Interviewer: A phenylalanine sits among glutamates on one helix of this target, a PIN domain-containing protein from unclassified Gammaproteobacteria.

The target sequence is: MKAVEYIVLDCSVTMAWILRDELMSEKADAILCLFEKKQAKVPTIWSLEVANVLCLAERQKKITAFDAAEFKEFLSELPIQIDHDTSSRAMGSVYMLAKTEQLSVYDAAYLEMAIRENSPLATFDKALKSAAKRNGVVIL

The starting minibinder, 79 residues long, is: SEEQRRRKKSFIKAQIKLILIYVRRSSNEDVKEFFVQVISALKDFLDADIEDDEEFEKLYEENVSLTKKAFKIFDKYHQ

How does the binder meet that phenylalanine?

Designer: Ala14, Lys17 and Leu18 of the binder's first helix surround it, target Phe74, while the third helix reaches target Arg20, Asp29 and Glu36. All structures and outcomes here are computed, not measured, and real binding may differ.

Interviewer: Binder Glu61, on the third helix, lies near the like charge of target Glu36. What does Glu61Lys do?

Designer: Predicted binding is about the same, so the starting design remains the current lead. The lysine finds no lasting partner, and the repulsion probably costs little.

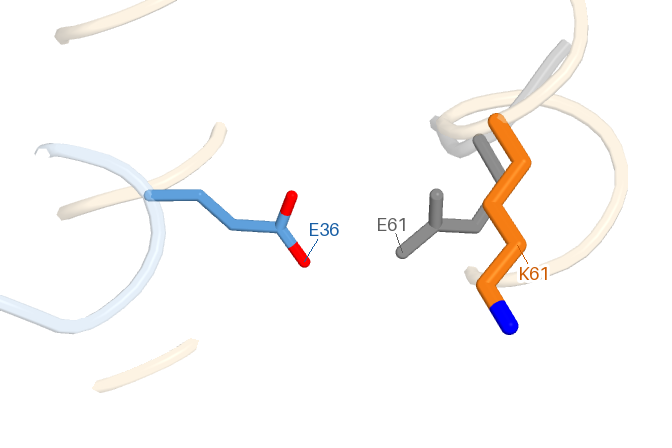
Glu61Lys beside target Glu36, with the old side chain in gray, the new one in orange and target residues in blue. Here and below, any dashes link polar atoms that lie close in one sampled model; the text goes by what most predictions agree on, which may be fewer bonds.

Interviewer: Binder Ala14 rests against target Phe74 and Glu77. What about Ala14Ser?

Designer: Computed binding goes down, and alanine stays. The variant cannot be placed reliably on the target; a hydroxyl may be costly to bury beside the aromatic ring.

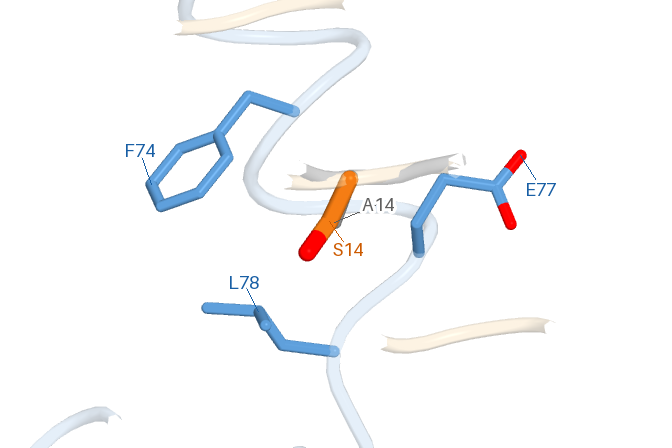
Ala14Ser with target Phe74, Glu77 and Leu78.

Interviewer: Take Phe11Lys, Lys17Ala and Phe71Asp together. Binder Phe11 touches target Leu32 and Cys33, binder Lys17 touches target Glu73, Phe74 and Glu77, and binder Phe71 touches target Asp29 and Leu32.

Designer: Predicted binding is far weaker, with no dependable bound arrangement. Putting charges at two hydrophobic contacts is a plausible cause, though the edits cannot be separated.

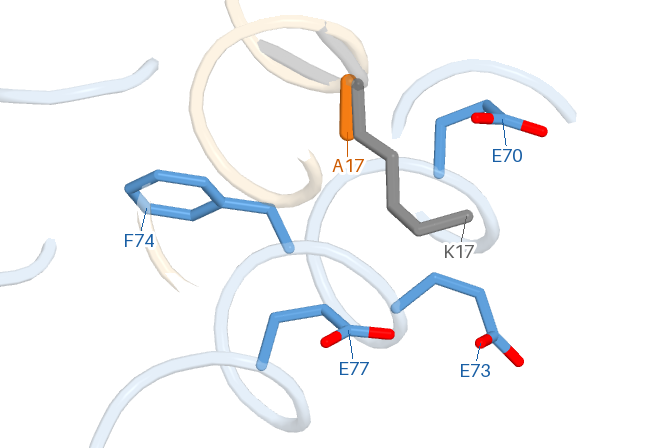
Lys17Ala, overlaid on the earlier design's pose, with target Glu73, Phe74 and Glu77.

Interviewer: Binder Leu20, on the first helix, only grazes target Glu70. And Leu20Phe?

Designer: The predicted effect is neutral, so leucine stays. The ring lies against target Phe66 and Glu70, but binder Arg7 loses its hydrogen bond to the backbone of target Phe35, perhaps offsetting that gain.

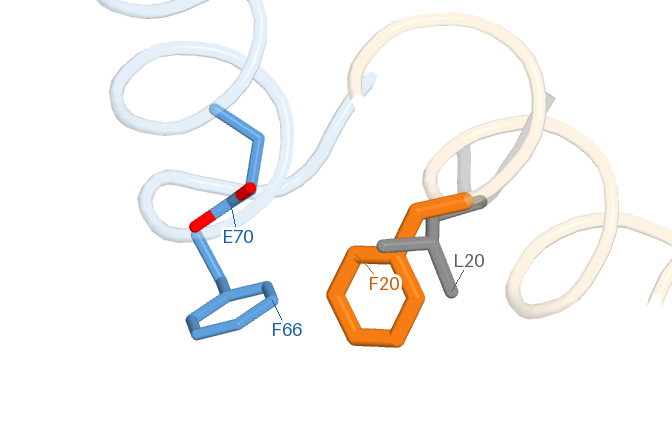
Leu20Phe with target Phe66 and Glu70.

Interviewer: Binder Arg7 bonds to the backbone of target Phe35 and Lys38. Farther along the first helix, binder Arg25 brushes target Lys62, Ile63 and Asp67. What of Arg7Gln and Arg25Gly, with Phe11Asn?

Designer: That set is predicted to destabilize the complex greatly, and its placement is uncertain. Lost hydrogen bonds, lost hydrophobic packing or a helix loosened by glycine could each contribute.

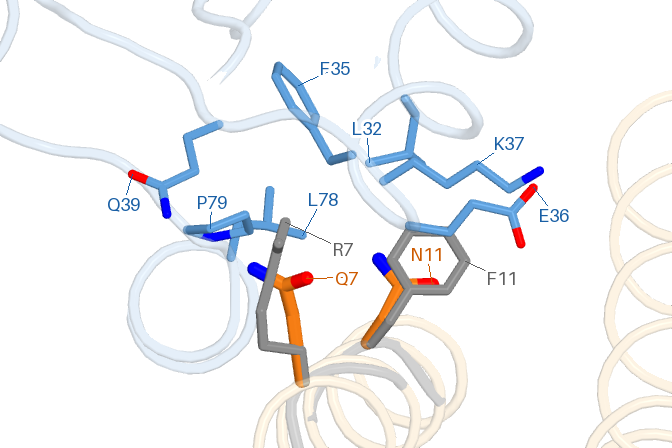
Arg7Gln and Phe11Asn, overlaid on the earlier design's pose, with target Leu32, Phe35 and Glu36.

Interviewer: Suppose only those two arginines change, as Arg7Glu and Arg25Tyr.

Designer: Computed binding drops sharply, leaving no trustworthy structure. Glutamate cannot donate hydrogen bonds to backbone carbonyls as arginine can, although the tyrosine may share the blame.

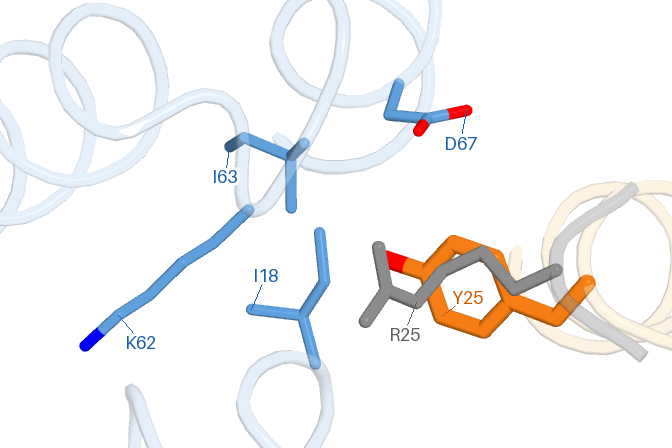
Arg25Tyr with target Ile18, Lys62, Ile63 and Asp67.

Interviewer: On the third helix, binder Asp75 forms a salt bridge with target Arg20 and sits near target Asp29. How does Asp75Asn fare?

Designer: Predicted binding is stronger, and this becomes the current lead. Asparagine hydrogen-bonds to both target residues, probably removing a repulsion while keeping a polar link. Elsewhere, binder Ala14 gains target Leu78, binder Phe11 leaves target Leu32, and binder Arg7 and Tyr22 lose their bonds to the backbone of target Phe35 and Trp17, respectively.

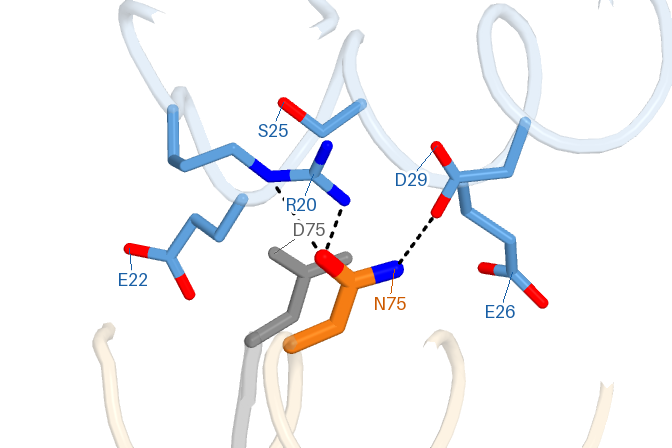
Asp75Asn with target Arg20 and Asp29.

Interviewer: In the first helix, binder Leu18 now contacts target Phe74, and binder Arg24 pairs with target Asp67. What about Leu18Val with Arg24Ile?

Designer: The pair is computed to be highly unfavorable, with no reliable docking. Valine may fall short of the ring, isoleucine cannot form a salt bridge, and both beta-branched residues suit a helix less well.

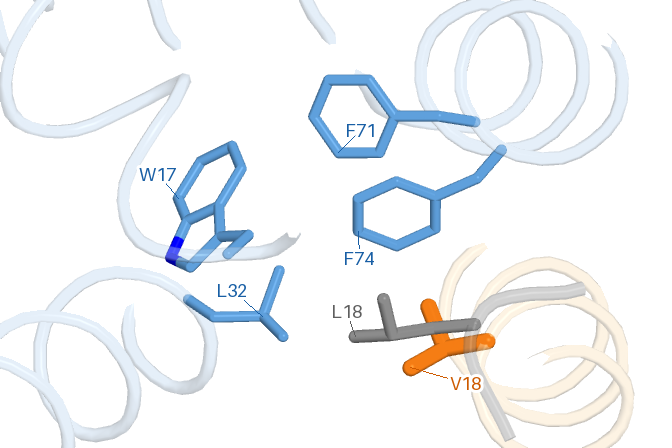
Leu18Val with target Trp17, Leu32, Phe71 and Phe74.

Interviewer: In the current lead, binder Arg7 lies against target Gln39, and binder Phe11 against target Phe35 and Glu36. And Arg7Tyr with Phe11Tyr?

Designer: The predicted effect is strongly negative. Yet binder Tyr7 bonds to the backbone of target Phe35 and Lys38 and touches target Glu36 and Pro79, while binder Tyr11 keeps the old neighbors. These contacts do not explain the loss.

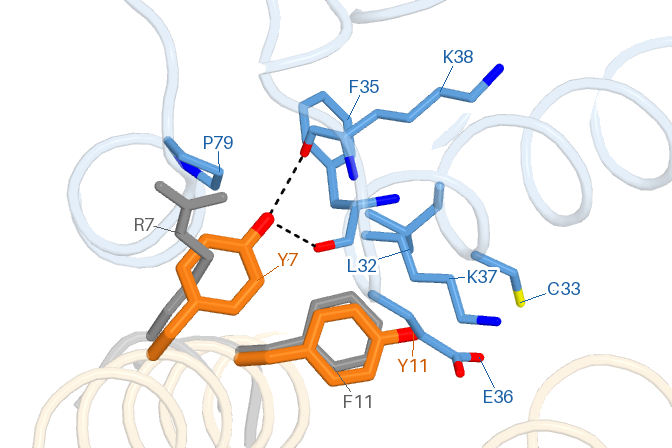
Arg7Tyr and Phe11Tyr with target Phe35, Glu36, Lys38 and Pro79.

Interviewer: What does Phe11Arg do alone, at that same spot by target Phe35 and Glu36?

Designer: Predicted binding is much weaker, and the binder finds no convincing position. Despite the nearby glutamate, this spot appears to need a nonpolar side chain.

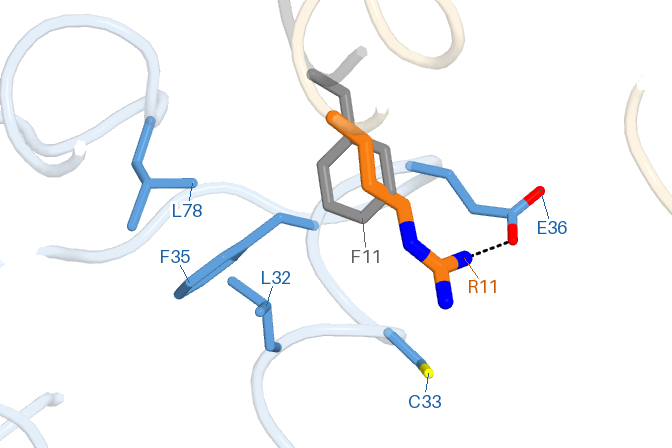
Phe11Arg with target Leu32, Phe35, Glu36 and Leu78.

Interviewer: Binder Tyr22, on the first helix, now only skims target Arg20 and Asp29. What about Tyr22Phe?

Designer: Computed binding goes up, making this the current lead. The ring settles against target Arg20, perhaps more easily without a hydroxyl that has lost its partner on the target.

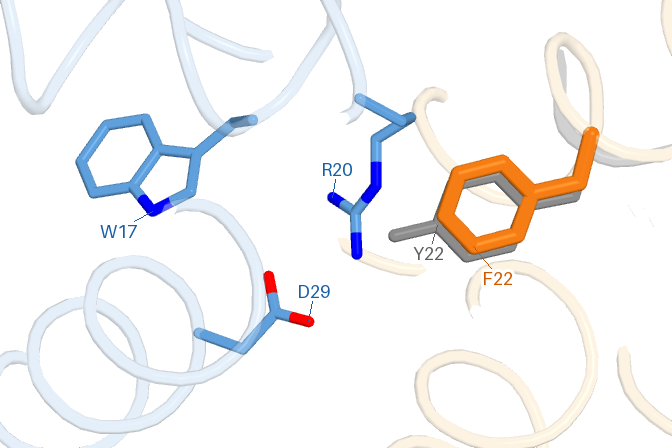
Tyr22Phe with target Trp17, Arg20 and Asp29.

Interviewer: Binder Arg25 now hydrogen-bonds to the backbone of target Ile18. How does Arg25Lys compare?

Designer: It is computed to be unfavorable and is not kept. Lysine makes only glancing contact with target Ile18, Lys62, Ile63 and Asp67, suggesting that a well-placed hydrogen bond matters more here than charge.

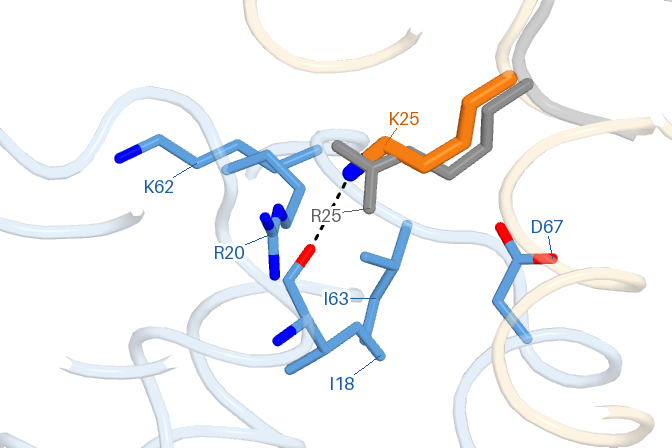
Arg25Lys with target Ile18, Lys62, Ile63 and Asp67.

Interviewer: Binder Lys17 lies over target Glu73 and Phe74, while the binder's own Phe74 meets target Arg20. What of Lys17Ala with Phe74Tyr?

Designer: Together they are predicted to stabilize the complex, and both enter the current lead. Each keeps its partners, while the salt bridge to target Asp67 passes from binder Arg24 to binder Arg25. The contacts give no clear reason for the gain, but Lys17Ala now seems an unlikely cause of the earlier triple variant's decline.

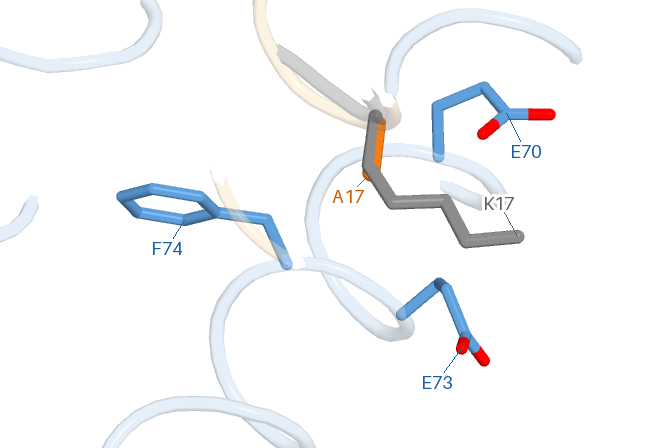
Lys17Ala with target Glu70, Glu73 and Phe74.

Interviewer: Consider Phe11Leu, Arg24His and Arg25Asn. Binder Phe11 touches target Phe35, Glu36 and Leu78, binder Arg24 touches target Phe66, and binder Arg25 bonds to target Ile18 and Asp67.

Designer: The predicted effect is positive, and all three join the current lead. Binder Leu11 still meets target Phe35 and Glu36. Binder His24 rests on target Thr64 and Phe66, and both it and binder Asn25 hydrogen-bond to target Asp67.

Elsewhere, binder Arg7 regains its bond to target Phe35, and binder Tyr60 its bond and packing with target Glu36. Binder Ala14 loses target Glu77 and Leu78, and binder Lys68 loses target Cys33. The paired bonds to the aspartate may help, but no single edit can take the credit.

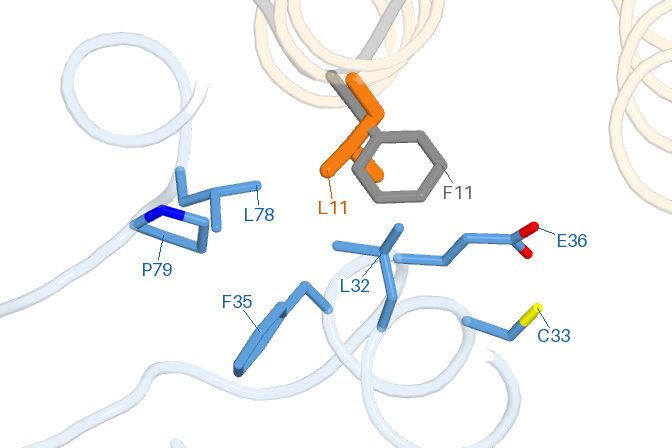
Phe11Leu with target Phe35, Glu36 and Leu78.

Interviewer: Binder Arg7 now holds the backbone of target Phe35 and Lys38 and touches target Pro79, and binder Ala14 faces target Phe74. What about Arg7Met with Ala14Arg?

Designer: Computed binding falls steeply, and no credible complex emerges. Methionine cannot supply those hydrogen bonds, and arginine probably crowds the alanine's space; either could be responsible.

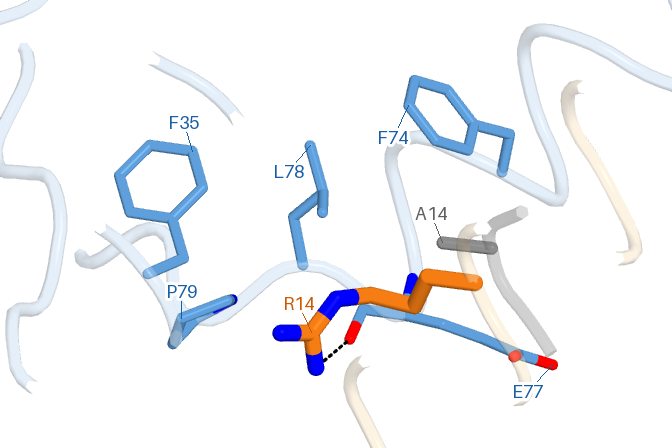
Ala14Arg with target Phe74, Glu77 and Leu78.

Interviewer: Binder His78, in a loop, has no consistent contact with the target. And His78Arg?

Designer: Predicted binding is essentially unchanged, so histidine stays. The arginine merely brushes target Arg20, probably too peripheral to matter.

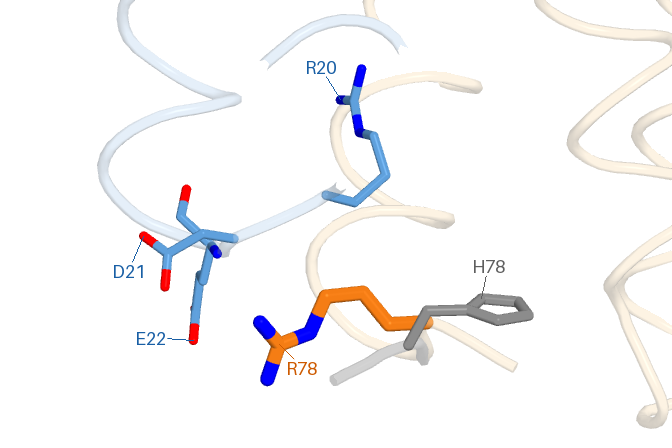
His78Arg with target Arg20, Asp21 and Glu22.

Interviewer: Which design comes out best overall?

Designer: The one carrying Phe11Leu, Lys17Ala, Tyr22Phe, Arg24His, Arg25Asn, Phe74Tyr and Asp75Asn. Its predicted binding is far stronger than the starting design's, and its interface is modelled with confidence.

Its sequence is: SEEQRRRKKSLIKAQIALILIFVHNSSNEDVKEFFVQVISALKDFLDADIEDDEEFEKLYEENVSLTKKAFKIYNKYHQ

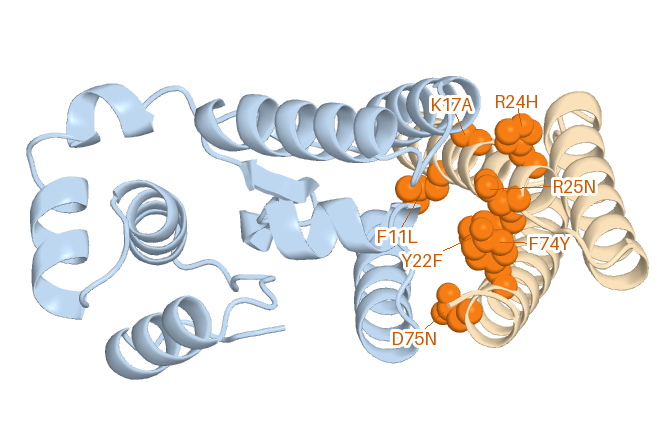
The whole final complex, with the target in pale blue, the binder in pale orange and side chains that differ from the start as orange spheres.

Interviewer: What does this target want from a binder?

Designer: The predictions favor a nonpolar stripe along the first helix: binder Leu11 against target Phe35, binder Ala14, Ala17 and Leu18 around target Phe74, and binder Ile21, never edited, against target Ile18 and Phe71. Hydrogen bonds secure both ends, from binder Arg7 to the target backbone and from binder His24 and Asn25 to target Asp67. Every variant lacking binder Arg7 has much weaker predicted binding, though each carries other edits too.

Near target Arg20, the predictions favor phenylalanine at binder position 22, an aromatic ring at 74 and a neutral amide at 75, with binder Phe71 covering target Leu32. They disfavor a charged or polar residue at binder position 11, anything larger or more polar than alanine at 14, lysine at 25, and an acid at 75 beside target Asp29.